The binder covers a stretch of exposed β-strands on its target, a CHRD domain-containing protein from Rhodocyclales. This surface offers backbone groups for strand pairing, a pair of arginines, and a patch of aromatic and aliphatic side chains that extends into the neighbouring loops.

Target sequence: MRKTLTALALTLGLVTAAHAQDPLHFRAQLVGGDLAGNAIATRATGQADFDVIEHETGTAIRFRMNVAGLSNLFMAHIHIAGSGPVANNQPVGPIAFWFVPTVPGTPNSNVADMSEGSLSAGFIMTNAQLVGPLAFDPGNPGSTGVAGLIKAITERRATIVVHTSDLDGTNNQTPGLTGDSPAGELRGLIQ

Starting minibinder, 65 residues: MKKVEEIKHPNEDLYYDEDEDFFYAEPKPGSDPDAQPGVVFKDKDGIHYYIYVDENGKLIKKRVK

All structures and binding outcomes here come from a model, and none has been measured.

At the start, the binder's second strand pairs with target Gly122 and Ile124, and its third with target Ser118 and Ser120. Each mutant is made from the current lead, the best design so far, and compared with it. Swaps always name binder positions.

## Mutant 1: F22K+V39F

Binder Phe22, in the second strand, lies against target Arg64, Asn66, Ser120 and Ala121. Binder Val39, in the third, meets target Val100, Leu119 and Ala121. Predicted affinity falls sharply, and the model cannot place the mutant with confidence. Lysine may be repelled by the arginine, or phenylalanine may be too large for the valine's site.

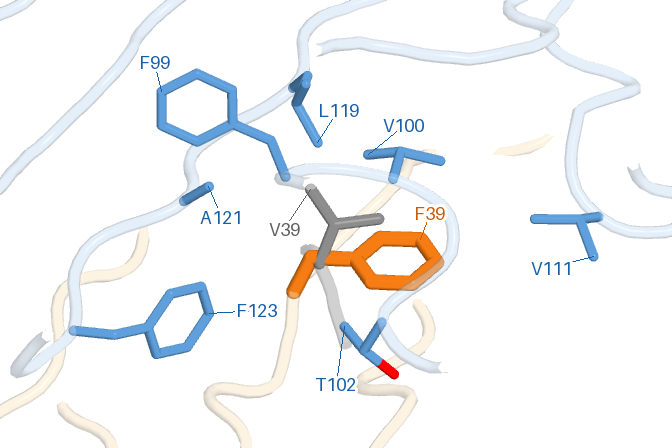
V39F, with the old side chain in gray, the new one in orange, and target residues including Val100, Leu119 and Ala121 in blue. Each close-up shows one of several predicted models, with close polar atoms joined by dashes; the text goes by what most predictions agree on, which may be fewer bonds.

## Mutant 2: F22N+E26D

The binder's Phe22 ring is again removed from beside target Arg64, while its Glu26, which hydrogen-bonds to target His55 and touches Ile124, is shortened. The mutant is predicted to bind more weakly. The asparagine bonds to target Ser120, but the aspartate finds no lasting partner. Lost packing area and shorter reach are both plausible causes.

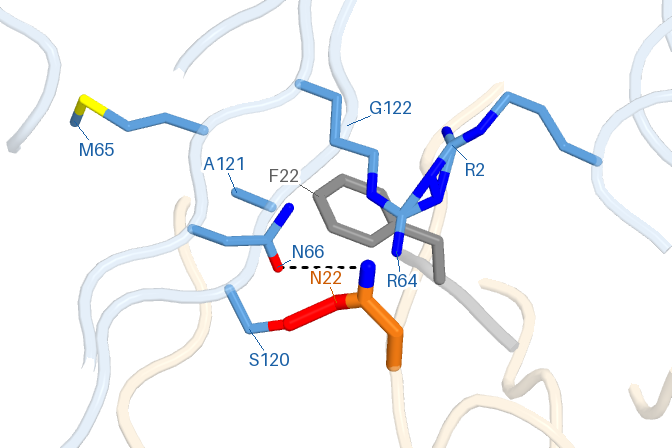
F22N beside target Arg64, Asn66, Ser120 and Ala121.

## Mutant 3: G38Y+V39A

Binder Gly38, in a loop, grazes target Phe99 and Pro101, and the adjacent valine rests on target Val100, Leu119 and Ala121. The pair comes out far behind in the prediction, with no reliable bound structure. Tyrosine may not fit where glycine does, and alanine probably leaves the hydrophobic site underfilled.

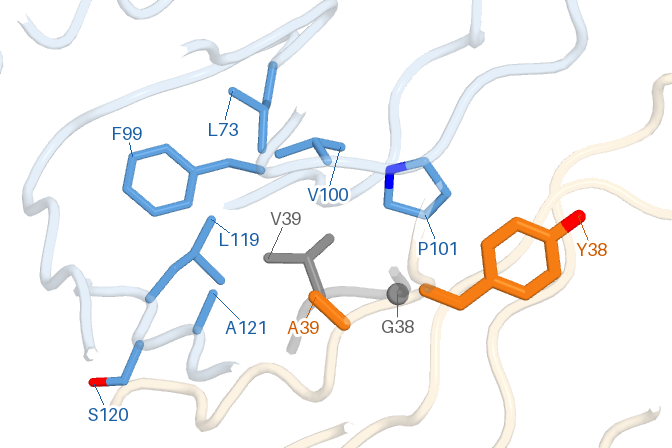
G38Y+V39A among target Phe99, Val100, Pro101 and Leu119.

## Mutant 4: F22I+Q36S

Binder Phe22 covers the area around target Arg64, while binder Gln36, in a loop, leans on target Trp98 and Pro101 and hydrogen-bonds to Thr102. Predicted affinity is essentially unchanged, so the starting design stays. Isoleucine retains contact with target Arg64, and serine with Pro101. Neither the aromatic ring nor the glutamine's hydrogen bonds appear essential.

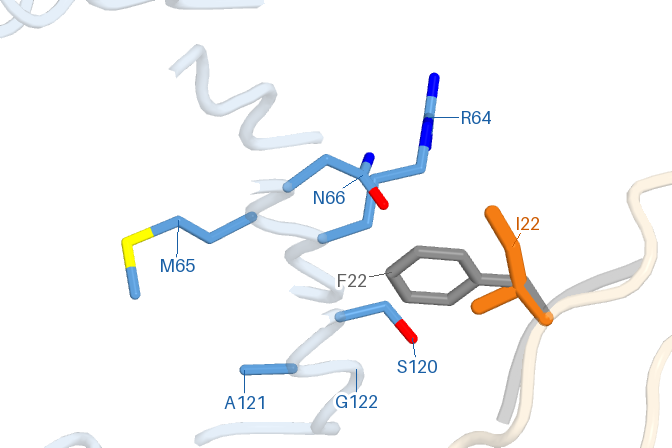
F22I near target Arg64, Asn66 and Ser120.

## Mutant 5: E12L+E20K

In the binder, first-strand Glu12 rests on target Phe123, and loop residue Glu20 forms a salt bridge with target Arg62. The prediction is about level, and neither swap is kept. Leucine holds the same contact, while lysine only brushes target Arg64. The bridge may be dispensable here, or its loss may be offset by leucine's better match to an aromatic ring.

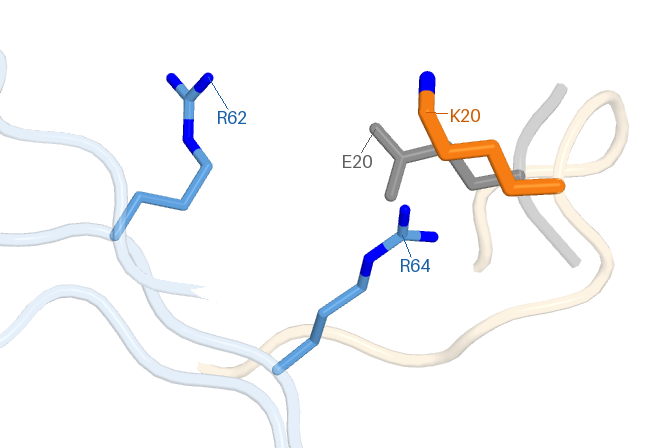
E20K with target Arg62 and Arg64.

## Mutant 6: E12Y+F41N

Binder Glu12 touches target Phe123, and binder Phe41, in the third strand, lies over target Gly117 and Ser118. Predicted affinity rises sharply, and this mutant becomes the current lead.

The new asparagine sits against target Met114 and hydrogen-bonds to the backbone of Ser118, whereas the tyrosine only just reaches target Gln129. A small amide plausibly suits exposed backbone better than a phenyl ring, which cannot make that bond. Because the swaps arrive together, neither can take sole credit.

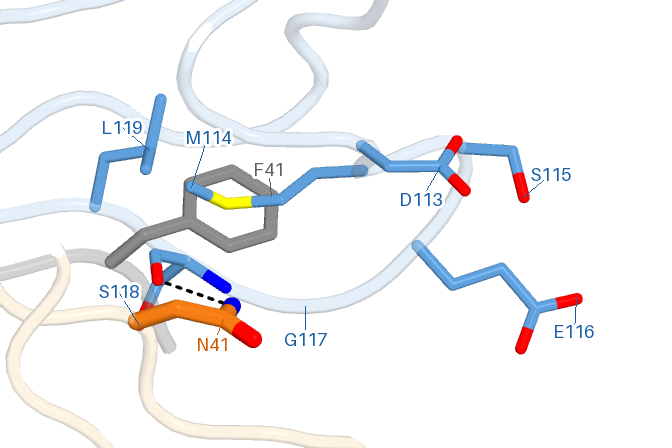
F41N beside target Met114, Gly117 and Ser118.

## Mutant 7: F23I+K42N

Binder Phe23, in the second strand, makes marginal contact with target Gly122, and binder Lys42, in the third, pairs through its backbone with target Ser118. By the model, this mutant is less likely to bind. Both contacts survive, but binder Tyr24 and Pro37 lose their packing against target Phe123 and Phe99, respectively. The cost may be indirect, through how the binder's sheet sits.

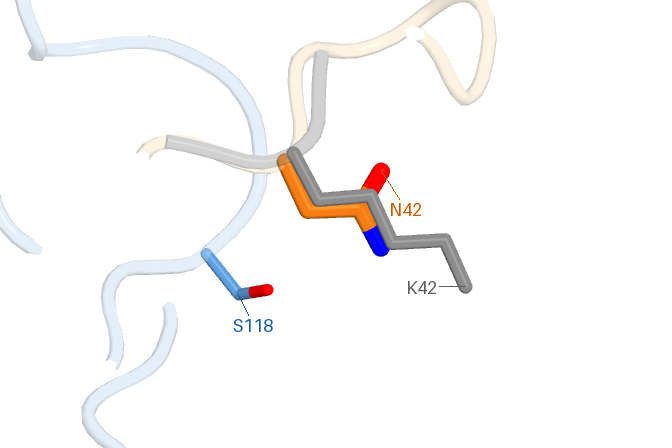
K42N next to target Ser118.

## Mutant 8: E20R+A25I

In the current lead, Glu20 bridges to target Arg62 and Arg64. Binder Ala25, in the second strand, pairs with target Gly122 and Ile124 and touches Phe123. The swaps are expected to reduce affinity greatly.

Isoleucine preserves the alanine's contacts, but the new arginine puts positive charge near target Arg64, and binder Asp17 and Tyr24 lose their bonds to target Arg62. Repulsion may contribute, although lysine at position 20 is tolerated in mutant 5, so the isoleucine's bulk is also suspect.

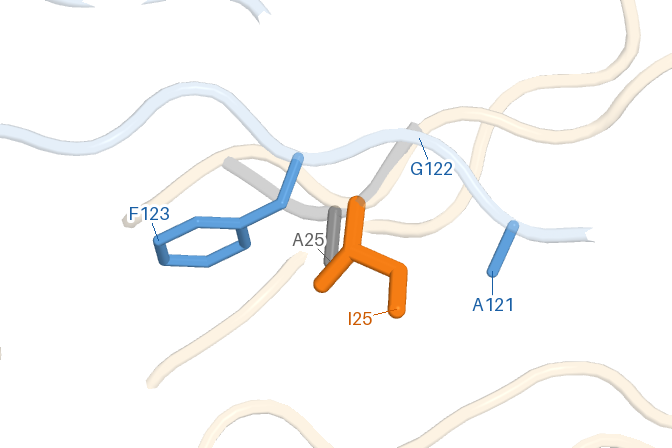
A25I with target Ala121, Gly122 and Phe123.

## Mutant 9: S31N+Q36P

Both swaps lie in the loop between the binder's second and third strands, where Ser31 skims target Gln129 and Gln36 lies against target Trp98, Val100 and Pro101. The mutant is predicted to bind more tightly and becomes the current lead, carrying E12Y+F41N with it.

Proline keeps the glutamine's hydrophobic partners, and the asparagine lightly touches target Thr57. Binder Tyr12 now rests on target Phe123 and hydrogen-bonds to Gln129 and the Ile124 backbone, although the salt bridges to target Arg62 disappear. Proline may stiffen the loop in a useful shape, but its effect is not isolated.

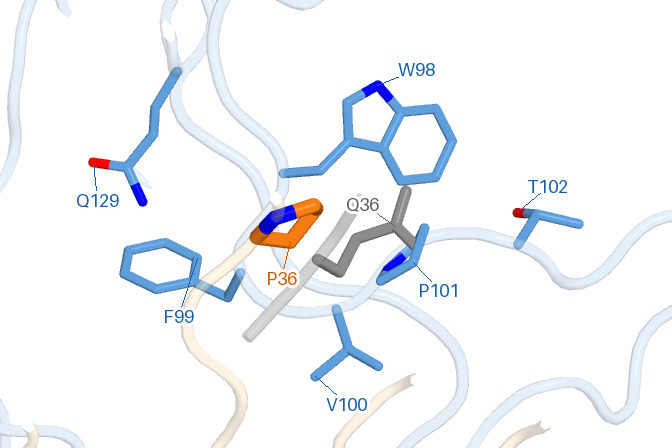
Q36P against target Trp98, Val100 and Pro101.

## Mutant 10: G38L+N41F

Binder Gly38 now shares a backbone hydrogen bond with target Phe99, while binder Asn41 engages target Met114 and Ser118. Predicted affinity falls steeply. The binder shifts, leaving leucine in faint contact with target Gly122 and Phe123, and phenylalanine on Leu119 and Ala121. Both positions lose their hydrogen bonds, consistent with a preference for glycine at 38 and a polar side chain at 41.

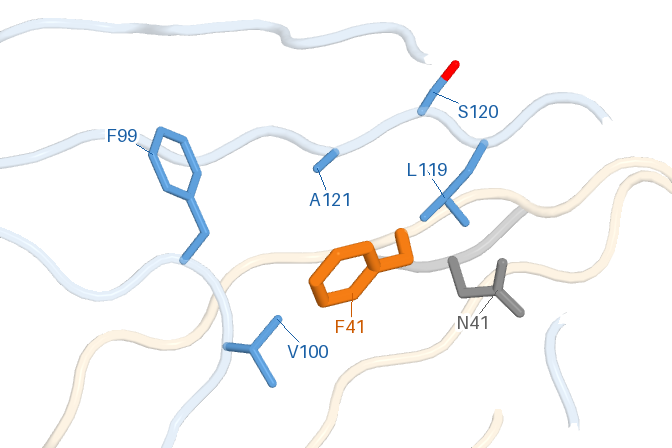
N41F near target Leu119 and Ala121, with the old binder overlaid on the new pose.

## Mutant 11: E20H+L59E

Binder Glu20 pairs its charge with target Arg64, and binder Leu59, in the fifth strand, touches target Val111. The model finds this mutant much less likely to bind and gives it no dependable placement. Histidine would probably forfeit the salt bridge, and a carboxylate is a poor partner for valine, so either swap could contribute.

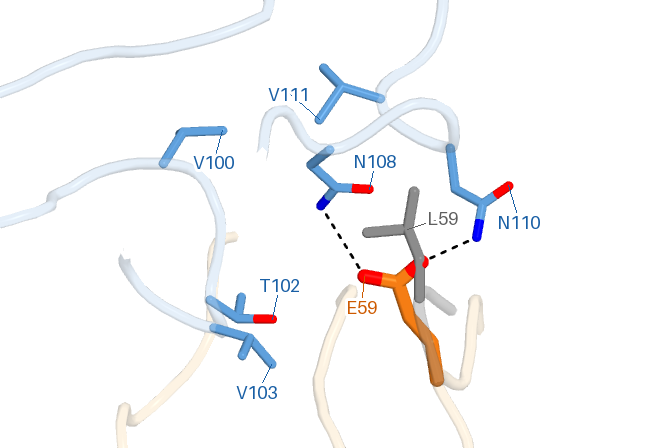
L59E near target Val103, Asn110 and Val111.

## Mutant 12: K44E+I51M

Binder Lys44, in a loop, grazes target Ser115 and Glu116, and binder Ile51, in the fourth strand, meets target Val111. Much weaker binding is predicted. Methionine reaches target Val111 and Ala112, while the new glutamate lies against target Glu116, where like charges may repel. Binder Tyr12 also comes off target Phe123, suggesting a wider disturbance.

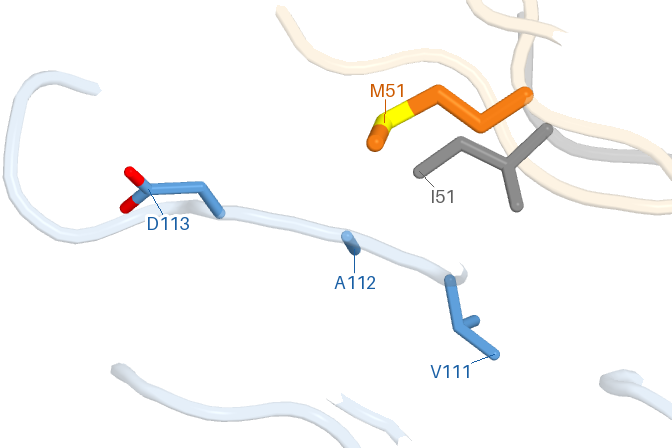
I51M beside target Val111, Ala112 and Asp113.

## Mutant 13: P36R+N41M

Binder Pro36 sits on target Trp98, Val100 and Pro101, and binder Asn41 touches target Met114 while bonding to the Ser118 backbone. This pair comes out behind in the prediction. Arginine gains a hydrogen bond to target Thr102 but leaves Val100, and methionine keeps only the Met114 contact. The missing amide or a looser loop could be responsible, and binder Tyr12 loses its hydrogen bonds too.

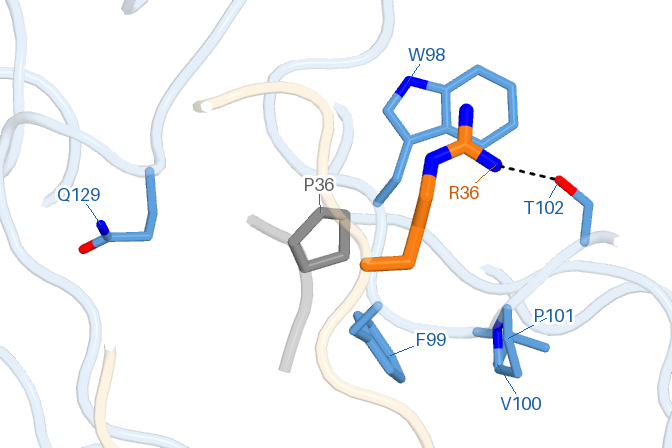
P36R with target Trp98, Pro101 and Thr102.

## Mutant 14: E20R+A25S

Binder Glu20 bridges to target Arg64, and binder Ala25 pairs with the backbone of target Gly122. The computed affinity drops a long way. Serine adds a backbone bond to target Ile124, but the new arginine sits close to target Arg62 and Arg64, and binder Tyr12's hydrogen bonds are lost. Repulsion is again plausible, though arginine is never tested alone.

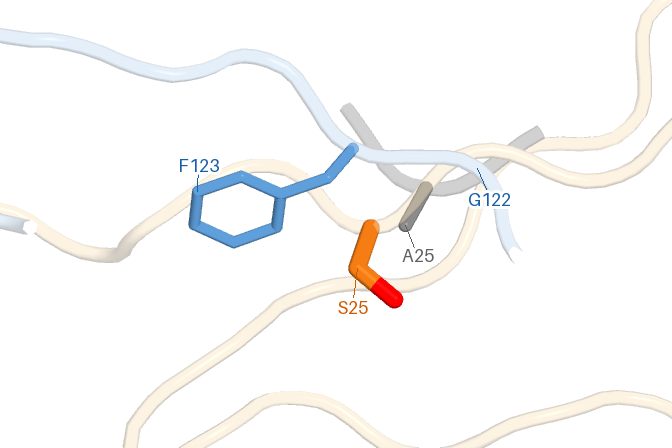
A25S next to target Gly122 and Phe123.

## Mutant 15: D32R+V40I

Binder loop residue Asp32 touches target Thr57 and hydrogen-bonds to Thr126, while binder Val40, in the third strand, pairs with target Ser120. A large reduction in affinity is expected. Isoleucine maintains the pairing, but arginine has no stable partner, and binder Gly30 loses its bond to target Glu56. This points, without proof, to the aspartate as an anchor for the loop.

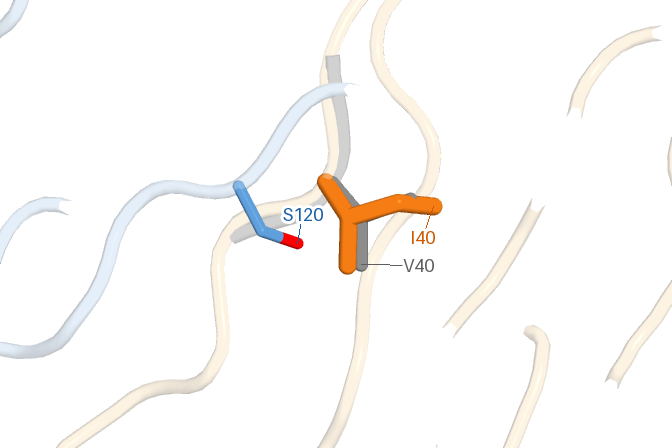
V40I alongside target Ser120.

## Mutant 16: E20G+F23R

These swaps replace binder Glu20, the partner of target Arg64, and binder Phe23, which scarcely reaches target Gly122. The mutant lands far behind in the prediction, and its bound position is uncertain, leaving no contacts to explain the result. Glycine removes a charge and adds flexibility, while the phenyl ring may be supporting the binder's own fold.

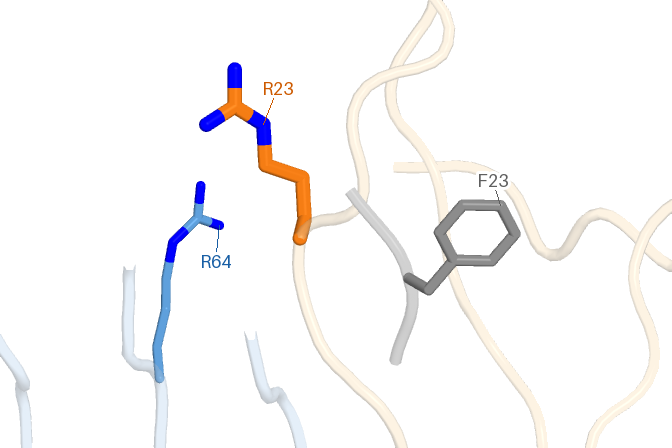
F23R near target Arg64, with the mutant overlaid on the earlier design's pose.

## Mutant 17: G30R+P33F

In the binder's long loop, the Gly30 backbone bonds to target Glu56. Binder Pro33 bonds through its backbone to target Thr126 and nestles against that residue and Gln129. The mutant is predicted to bind far more weakly. Arginine makes no persistent contact, phenylalanine only skims target Ala128 and Gln129, and binder Asp32 loses its hold. Glycine and proline probably set the loop's shape.

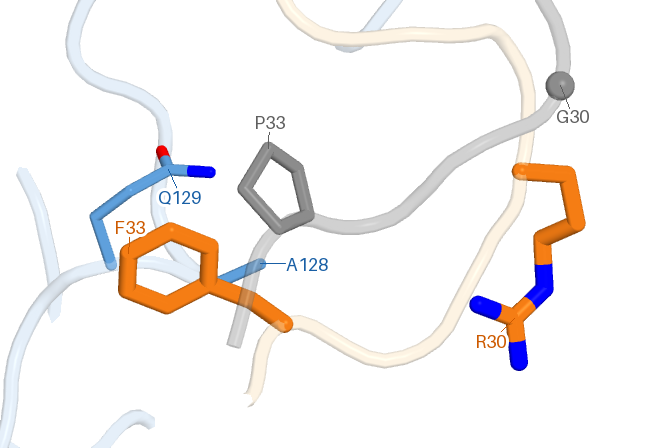
G30R+P33F with target Ala128 and Gln129, the old binder overlaid on the new pose.

## Mutant 18: P27I+P29V

Binder Pro27, in the second strand, rests against target His55 and Ile124, and binder Pro29, in the following loop, brushes target Glu56. Predicted affinity falls heavily. Isoleucine has only a glancing contact with target Gln129, and valine has no steady one. Binder Gly30 and Asp32 also lose contacts, suggesting that one or both prolines steer the loop toward the target.

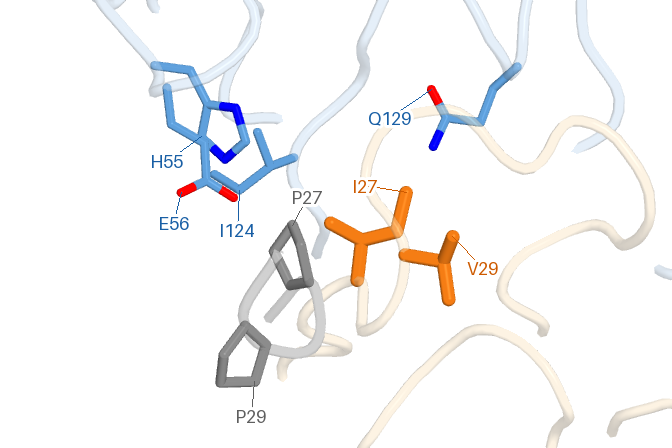
P27I+P29V among target His55, Glu56, Ile124 and Gln129.

## The design and its interface

The best design overall is mutant 9, which carries E12Y+S31N+Q36P+F41N. It comes out far ahead of the starting design in the prediction, and its interface is modelled with confidence.

Final sequence: MKKVEEIKHPNYDLYYDEDEDFFYAEPKPGNDPDAPPGVVNKDKDGIHYYIYVDENGKLIKKRVK

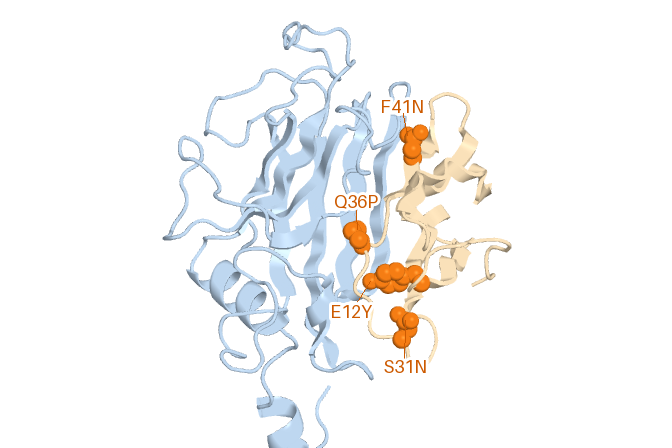
The final complex, with the target in pale blue, the binder in pale orange, and side chains that differ from the start as orange spheres.

The predictions favor a binder that pairs backbone to backbone with this target, through binder Ala25 with target Gly122, Gly38 with Phe99, Val40 with Ser120, and Lys42 with Ser118. Around that framework they favor asparagine at 41, bonding to the backbone of target Ser118, together with tyrosine at 12, which can both cover target Phe123 and form hydrogen bonds. Keeping the strand pairing is not enough, since several mutants retain it and still lose predicted affinity.

The target's nonpolar patch is best matched in these models by compact nonpolar residues: binder Pro36 and Pro37 over the target's Phe97 to Pro101 stretch, binder Val39 on target Val100, and binder Ile51 and Leu59 on target Val111. Binder position 22 appears to want a hydrophobic side chain, either phenylalanine or isoleucine. The predictions also favor keeping binder Pro27, Pro29, Gly30, Asp32 and Pro33, which seem to hold the loop against target His55 to Thr57 and Thr126.

Glutamate is the safest choice at binder position 20, facing the target's arginines, although lysine is tolerated in one pairing. The predictions argue against bulky residues at 38, size changes at 39, polar residues at 22, acidic ones at 44 or 59, and replacing binder Phe23 or Ala25. Each of these preferences is inferred from paired swaps, so any single one remains tentative.